# Walking an Antibody Across a Four-Helix Bundle

The target is a bacterial four-helix bundle protein. The binder is an antibody Fv: a heavy-chain variable domain paired with a light-chain one.

Target: MAGTIPERDWKIMKMASQNLLETFYKRINQQAIAILKEDTSSEHEKYLKLSQLMQNSNRMIGECFDDWRRSKLIVRLLALQHHGLLSPDLVDQLTEETQKTLKAFEEIRKEA

Starting design: VH: QVQLQQSGPELEKPGASVKISCKASGYDFIVDLINWVKQSHGKSLEWIGLIFPLYSLASYNQKFRGKATLTVDKSSSTAYMDLLSLTSEDSAVYFCARSHISDLTRLYWGSGTPVTVSS VL: DIELTQSPAIMSASPGEKVTMTCSASSSVKYIHWYQQKSGTSPKRWIYDTSKLDSGVPGRFSGSGSGNSYSLTISSVEAEDDATYYCQQQGVIRMTFGSGTKVEIK

Modelled complex:
Amino acid sequence: MAGTIPERDWKIMKMASQNLLETFYKRINQQAIAILKEDTSSEHEKYLKLSQLMQNSNRMIGECFDDWRRSKLIVRLLALQHHGLLSPDLVDQLTEETQKTLKAFEEIRKEA
Amino acid sequence: QVQLQQSGPELEKPGASVKISCKASGYDFIVDLINWVKQSHGKSLEWIGLIFPLYSLASYNQKFRGKATLTVDKSSSTAYMDLLSLTSEDSAVYFCARSHISDLTRLYWGSGTPVTVSS
Amino acid sequence: DIELTQSPAIMSASPGEKVTMTCSASSSVKYIHWYQQKSGTSPKRWIYDTSKLDSGVPGRFSGSGSGNSYSLTISSVEAEDDATYYCQQQGVIRMTFGSGTKVEIK
């Protein structure tokens, strides 16, 4: 029981997951385009920035989207919140218990 | 089964510093919060602050900012509290307590570490 | 910050007596939680969300209240109820504890 996300929250997030992943990819692709369009960077610098972007993006995919299990979804929600992928509308659909957890960690992060 | 094993009693002089440890087992240390609570002899419980091990983020009761510092060692599943510039008012029993991530009031308490500051 | 004031600070009771203790909050709160601490031990959550008994808590315990005023009642005290009882309020992350009521069983 403890450490398990409510079934309603699991179903909501499972249904939202593909759209969240597409939103993430769109964000990364937009950053890549911005890098390629930089007037002040050499081609070598652009290549290195793209390489770093992809490495960071793969790490973020792992934090937010890998190994979705009911027992671990709260950790995925915290990662999604950290990376700005949890919209207020999505959070509002979650149970009060989960919203309180997300609010508590947001407060810790603000005060750190 | 959740266990929080705290370091033993401390006897210190005014002006000294002390570091109290809290070794956790029986749960996923990284994703739950560790709270620290002071209980002065014959007095109420005072929340000092908490630390979130996953991101090493600590939050403090303003009364204890500058007095207490919270850290973690993820590899040993151990939380630490440093108390600085000790005075007789710091004499108390100090508890660590794990909060479940889904219920912040559901605490699993350590046994407590007595700290005595004598002149 | 919320301040919690408990009354009385100390009470004595004989087995079988009904006892009631109070917790007054400095401003309105949604829930009050109660902790039991026996001498030489760590506190234990006893009542949560004002009136819900934690696992293993005997049915003789009850909690009630709203707004600024809350109470814990033991309908018929037993020797094992000899302890100090603390009310607690949970903010977003901050915990605030009351001053405590020590119950001594004769």

Binder residues carry the prefix H: or L:, and residues without a prefix belong to the target. Numbers run sequentially along each chain. The structures and binding effects here are all computed, not measured, and could be wrong.

In the starting model, the heavy chain did most of the work. H:Val31 sat on Val75, and H:Leu33 and H:Leu50 met Ile108. H:Phe52 lay against Leu78 and Phe105, while H:Leu57 covered Ile108, Arg109 and Ala112. H:Ser59 hydrogen-bonded to Glu111, and the third heavy loop reached Ala2 and Glu97. The light chain contributed L:Val92 and L:Ile93, near Ala104 and Glu107. This design was the first current lead.

## H:Leu57Pro and H:Ser59Tyr

Two neighbors in the second heavy loop changed together: H:Leu57, packed on Ile108, Arg109 and Ala112, and H:Ser59, hydrogen-bonded to Glu111. With both in place, the mutant was predicted to underperform the current lead, which stayed as it was. No reliable pose emerged, so its contacts are unknown. Proline is smaller than leucine and may have given up greasy surface, but the two changes cannot be separated.

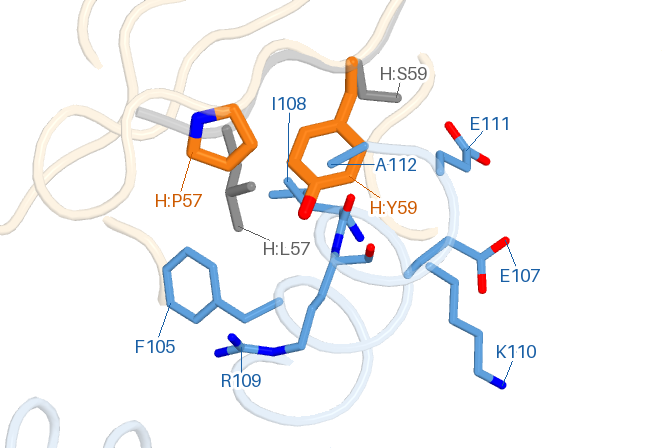
H:Leu57Pro and H:Ser59Tyr laid onto the earlier pose, with the old side chains gray, the new ones orange and target residues including Ile108, Arg109 and Glu111 blue. These views use one predicted model apiece and draw its polar contacts as dashes; a bond that most other predictions lack is treated as absent in the text.

## H:Tyr55Leu and H:Leu57Val

H:Tyr55 grazed Leu78, Ala79 and Arg109; H:Leu57 packed as before. The predicted effect of this pair on binding, judged against the current lead, was a reduction, and neither change was kept. The pose shifted. H:Leu55 met Ala79 and His82, but H:Val57 kept only Arg109, and H:Ser59 lost its hydrogen bond to Glu111. Valine's smaller size may have contributed.

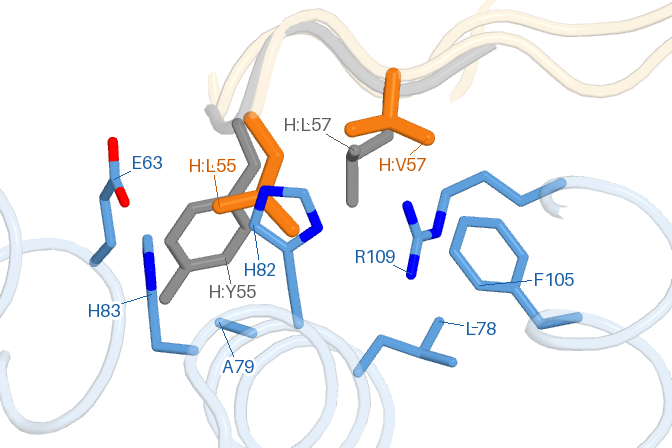
H:Tyr55Leu and H:Leu57Val, with the old binder laid onto the new pose, near target residues Leu78, Ala79, His82 and Arg109.

## H:Phe52Ile and L:Ile93Gln

This mutant altered both chains. H:Phe52 packed on Leu78 and Phe105; L:Ile93 packed on Ala104, Glu107 and Ile108. Here was the call for the pair: predicted binding was far down, so the current lead stood. The mutant's pose was too uncertain to read. Putting polar glutamine where isoleucine had met Ala104 and Ile108 was possibly costly, though H:Phe52Ile may share the blame.

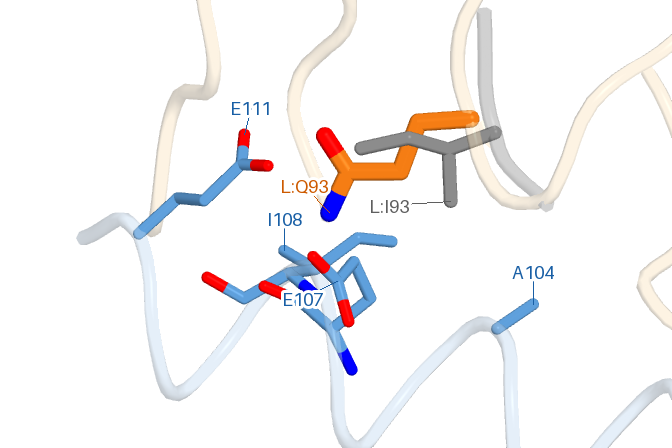
L:Ile93Gln laid onto the earlier pose, near target residues Ala104, Glu107 and Ile108.

## H:Leu50Tyr

H:Leu50 packed on Ile108. With tyrosine in place, the mutant was predicted to match the current lead, and the change was not carried forward. H:Tyr50 still covered Ile108, while L:Val92 let go of Lys103 and L:Ile93 let go of Ala104. Tyrosine's ring probably supplied enough nonpolar surface to stand in for leucine.

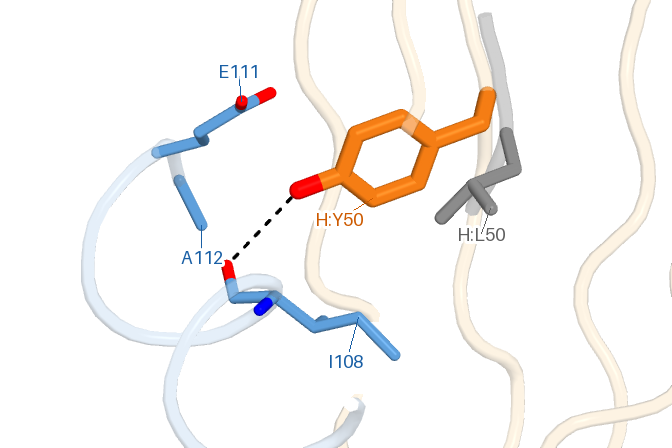
H:Leu50Tyr near target residues Ile108, Glu111 and Ala112.

## H:Tyr55Thr

H:Tyr55 came back alone, still only grazing Leu78, Ala79 and Arg109. The predicted effect of H:Tyr55Thr, judged against the current lead, was a large reduction, and tyrosine stayed. The new pose was not dependable. Threonine is smaller and has no aromatic ring, which may matter, but the light contacts of the old tyrosine do not explain so large a drop.

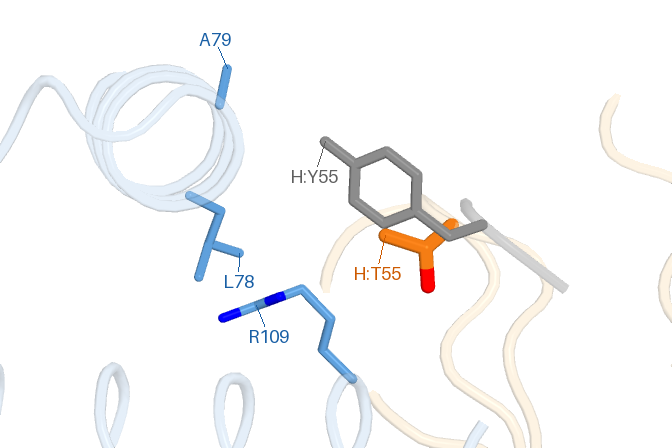
H:Tyr55Thr near target residues Leu78, Ala79 and Arg109.

## H:Leu33Phe and H:Ile101Met

H:Leu33 packed on Ile108, and H:Ile101 lightly touched Thr101 and Phe105. Here was the call for the pair: predicted binding was down, and the current lead was unchanged. Yet contacts had grown. H:Phe33 reached Ala104 as well as Ile108, and H:Met101 packed on Ile74 and Thr101, its backbone hydrogen-bonding to Thr101. The contacts do not explain the loss.

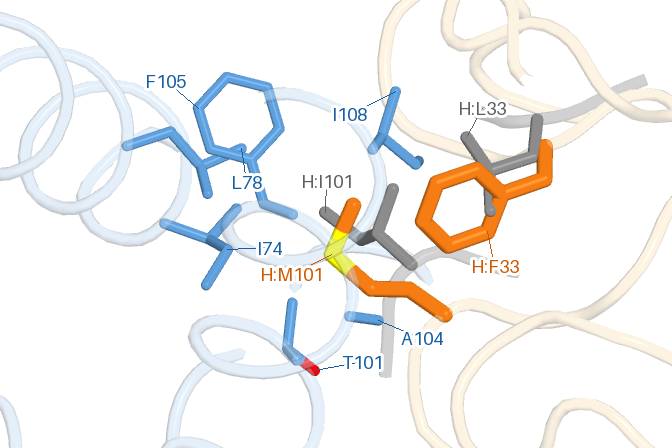
H:Leu33Phe and H:Ile101Met near target residues Ile74, Thr101, Ala104 and Ile108.

## L:Val92Thr

L:Val92 packed on Lys103, Ala104 and Glu107. With L:Val92Thr in place, the mutant was predicted to perform level with the current lead, and valine was retained. L:Thr92 touched the same three residues. Threonine is close to valine in size, which probably explains why so little moved.

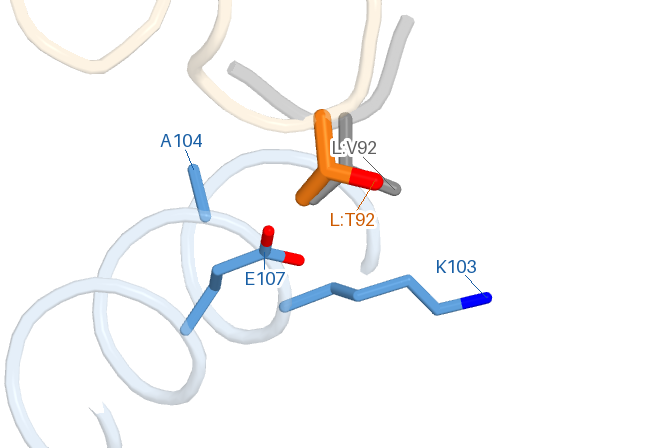
L:Val92Thr near target residues Lys103, Ala104 and Glu107.

## H:Tyr55Arg

Next, H:Tyr55, with its light touch on Leu78, Ala79 and Arg109, became arginine. The predicted effect on binding, judged against the current lead, was a reduction; the change was dropped. No trustworthy pose was available. Arginine is long, so size alone seems not to replace tyrosine, and its positive charge may sit poorly near Arg109.

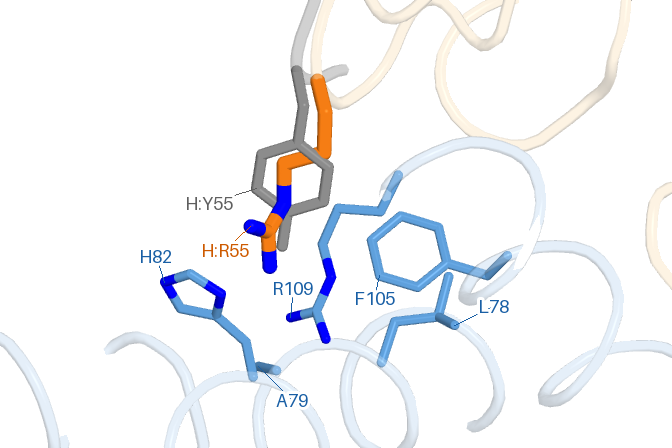
H:Tyr55Arg near target residues Leu78, Ala79, His82, Phe105 and Arg109.

## H:Leu57Ala

H:Leu57 packed on Ile108, Arg109 and Ala112. Here was the call for alanine at this position: predicted binding was down, and leucine stayed in the current lead. H:Ala57 only skimmed Ile108 and Ala112, although H:Ser59 now packed on Glu111. The likely reason is size: alanine offers much less nonpolar surface.

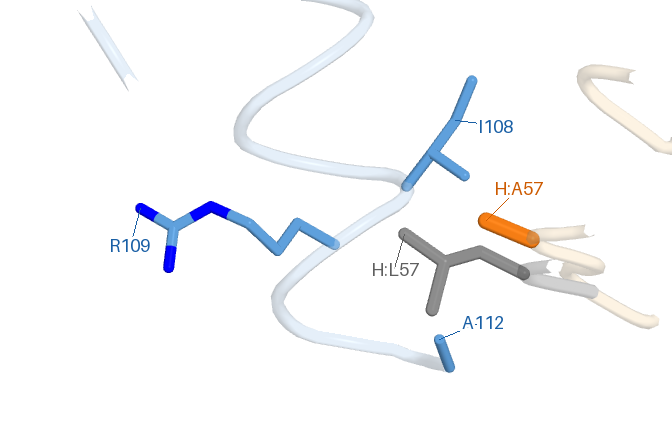
H:Leu57Ala near target residues Ile108, Arg109 and Ala112.

## H:Tyr55Ser

Serine was tried at H:Tyr55, where the tyrosine brushed Leu78, Ala79 and Arg109. With it in place, the mutant was predicted to fall far behind the current lead, which did not change. Its pose could not be read with confidence. Serine keeps a hydroxyl but loses the ring and most of the bulk, suggesting that the hydroxyl alone is not enough.

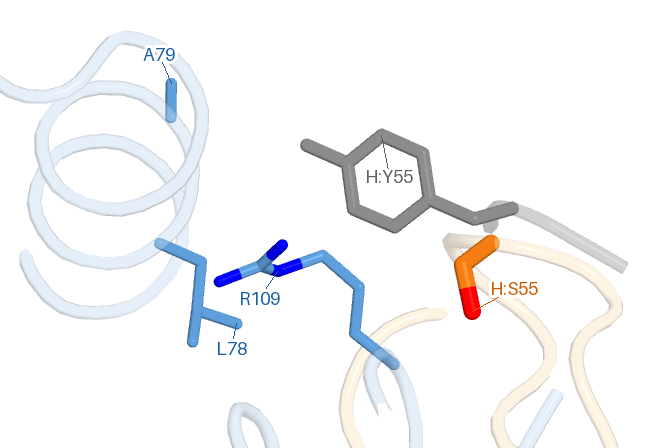
H:Tyr55Ser near target residues Leu78, Ala79 and Arg109.

## H:Ser56Gly and H:Ser102Met

H:Ser56 had no steady target contact; H:Ser102 packed on Glu97. The predicted effect of the pair, judged against the current lead, was neutral, and neither change was adopted. H:Gly56 remained without a steady contact, while H:Met102 added Ile74 to Glu97. Methionine's extra nonpolar reach apparently brought no net gain, though the pairing hides any separate effects.

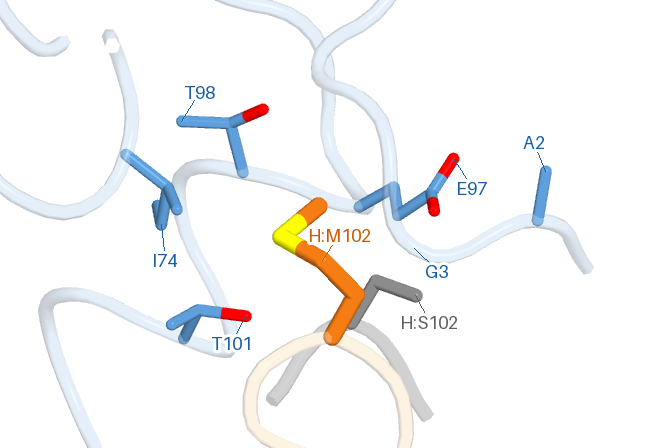
H:Ser102Met near target residues Ala2, Gly3, Ile74, Glu97 and Thr101.

## H:Ser102Gln

The same serine, packed on Glu97, then became glutamine. Here was the call for H:Ser102Gln: predicted binding was up, and this mutant became the current lead. The H:Gln102 side chain hydrogen-bonded to the backbone of Thr4 and packed on Ile74 and Thr101, while H:Ile101 gained Phe105. Glutamine probably helped by combining length with a polar end.

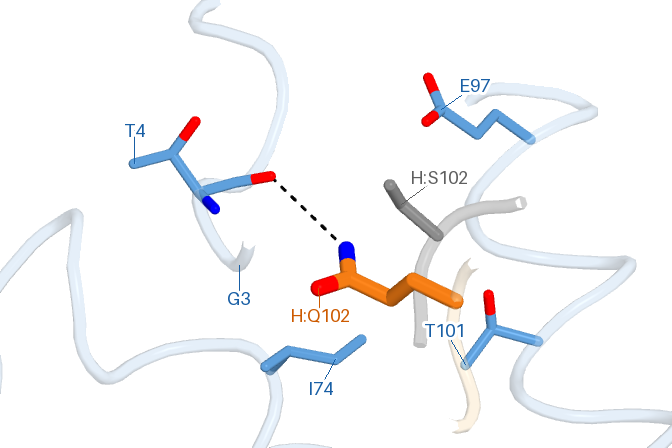
H:Ser102Gln near target residues Gly3, Thr4, Ile74, Glu97 and Thr101.

## H:Tyr55Gln

In the new lead, H:Tyr55 packed on His82 and Phe105. With glutamine there instead, the mutant was predicted to do far worse than the current lead, so tyrosine remained. The H:Gln55 side chain hydrogen-bonded to the backbone of Leu78 and to Arg109, but H:Leu57 lost Phe105 and Ala112. The new polar contacts probably did not repay the lost aromatic packing.

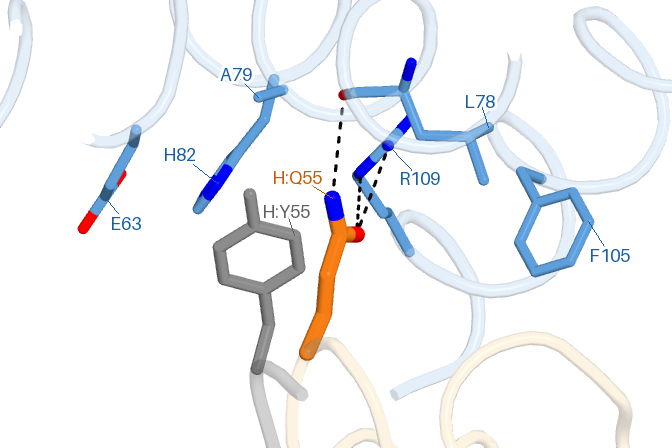
H:Tyr55Gln near target residues Leu78, His82, Phe105 and Arg109.

## H:Tyr55Glu

Glutamate followed at the same tyrosine, again in place of packing on His82 and Phe105. The predicted effect of H:Tyr55Glu, judged against the current lead, was a reduction, and it was set aside. H:Glu55 formed a salt bridge with Arg109 and a hydrogen bond to His82, yet H:Phe52 lost Leu78 and H:Leu57 lost Phe105. Favorable charge apparently could not make up for the missing ring.

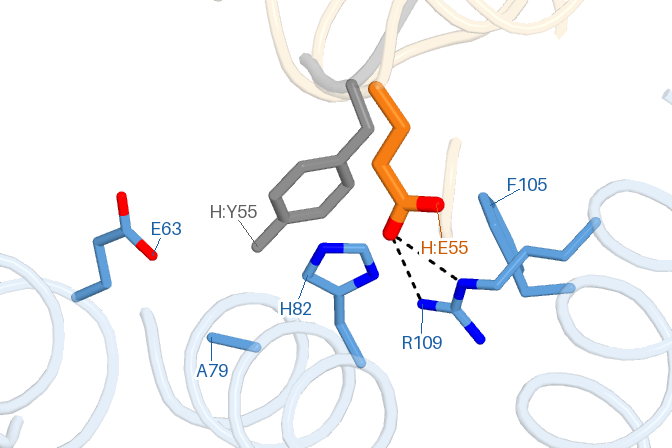
H:Tyr55Glu near target residues Glu63, Ala79, His82, Phe105 and Arg109.

## H:Phe52Leu

H:Phe52 packed on Leu78 and Phe105. Here was the call for leucine: predicted binding was up, and H:Phe52Leu joined H:Ser102Gln in the current lead. H:Leu52 kept Phe105, H:Leu54 took up Leu78, and H:Tyr55 packed on and hydrogen-bonded to Glu63. L:Val92 lost Ala104. The smaller leucine may have made room for its neighbors while staying nonpolar.

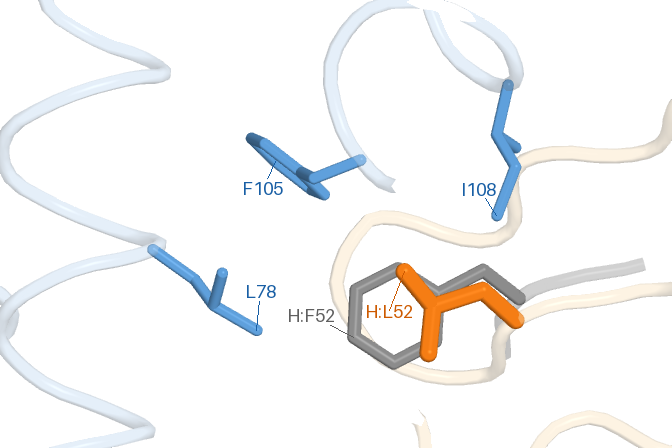
H:Phe52Leu near target residues Leu78, Phe105 and Ile108.

## H:Leu57Phe

H:Leu57 now packed on Phe105, Ile108, Arg109 and Ala112. With phenylalanine in place, the mutant was predicted to match the current lead, and leucine was kept. H:Phe57 gained His82 but gave up Ile108, and H:Tyr55 lost Ala79. Both side chains are large and nonpolar, which probably accounts for the even result.

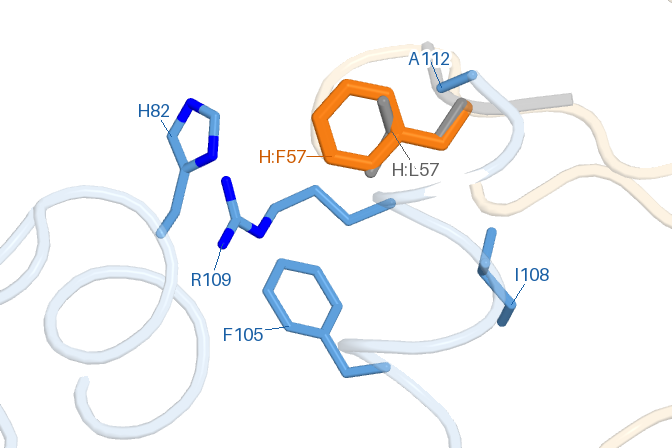
H:Leu57Phe near target residues His82, Phe105, Ile108, Arg109 and Ala112.

## H:Val31Tyr and H:Leu54Met

H:Val31 lightly touched Val75 and Leu78, and H:Leu54 packed on Leu78. The predicted effect of changing both, judged against the current lead, was an improvement, and both were carried forward. The pose shifted: H:Tyr31 packed on Lys72 and Val75, H:Met54 moved to Val75, and H:His100 hydrogen-bonded to the backbone of Ser71. H:Leu33 and H:Leu50 lost Ile108. Tyrosine's larger surface may have helped, but the pair cannot be split.

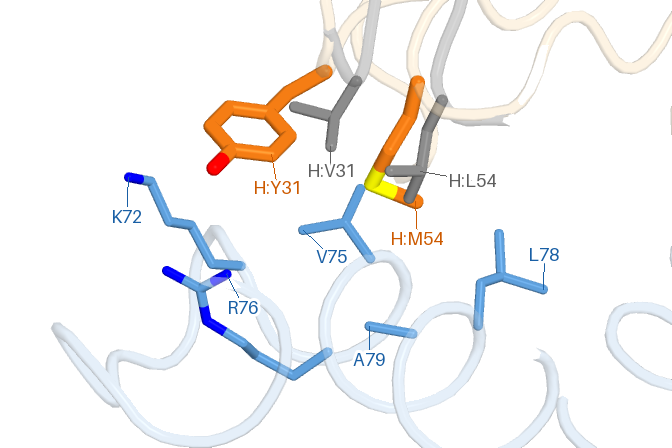
H:Val31Tyr and H:Leu54Met, with the old binder laid onto the new pose, near target residues Lys72, Val75, Leu78 and Ala79.

## The final design

That last mutant was the overall best, predicted to bind far better than the starting design. It carries H:Val31Tyr, H:Phe52Leu, H:Leu54Met and H:Ser102Gln.

Final design: VH: QVQLQQSGPELEKPGASVKISCKASGYDFIYDLINWVKQSHGKSLEWIGLILPMYSLASYNQKFRGKATLTVDKSSSTAYMDLLSLTSEDSAVYFCARSHIQDLTRLYWGSGTPVTVSS VL: DIELTQSPAIMSASPGEKVTMTCSASSSVKYIHWYQQKSGTSPKRWIYDTSKLDSGVPGRFSGSGSGNSYSLTISSVEAEDDATYYCQQQGVIRMTFGSGTKVEIK

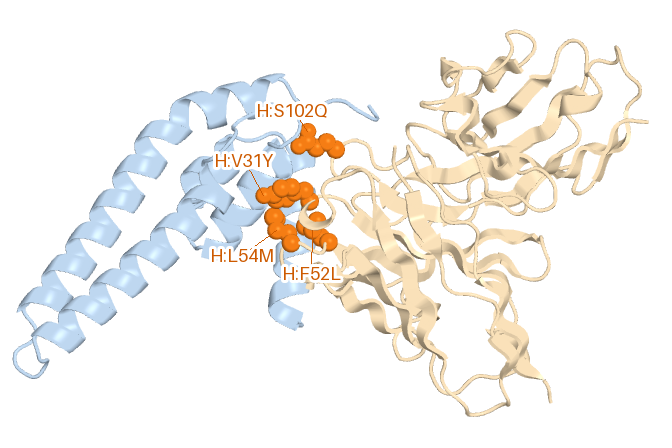
The whole final complex, with the target pale blue, the binder pale orange and the side chains that differ from the start shown as orange spheres.

## What this target wants from a binder

The predictions favor a mostly nonpolar heavy-chain surface with a few well-placed polar groups. H:Tyr55 is the clearest anchor: in the final model it meets Glu63, Ala79 and His82, and every replacement tried was predicted to be worse, though leucine was tested only alongside another change. Avoid small, charged or merely polar side chains there, even when they form new hydrogen bonds.

Position H:57, over Phe105, Ile108 and Arg109, favors a large nonpolar side chain. Leucine and phenylalanine scored alike, while alanine fell short. Valine and proline also accompanied losses, but never alone.

At H:52, leucine beside Phe105 is favored over phenylalanine; isoleucine remains unresolved. At H:102, the predictions favor glutamine, long enough to reach Ile74 and polar enough to bond with the target's backbone. Tyrosine at H:31 and methionine at H:54, both near Val75, are favored as a pair only.

On the light chain, L:92 tolerates valine or threonine. Keeping L:93 nonpolar, against Ala104 and Phe105, is a sensible but unproven choice, since glutamine was tried there only with a second change.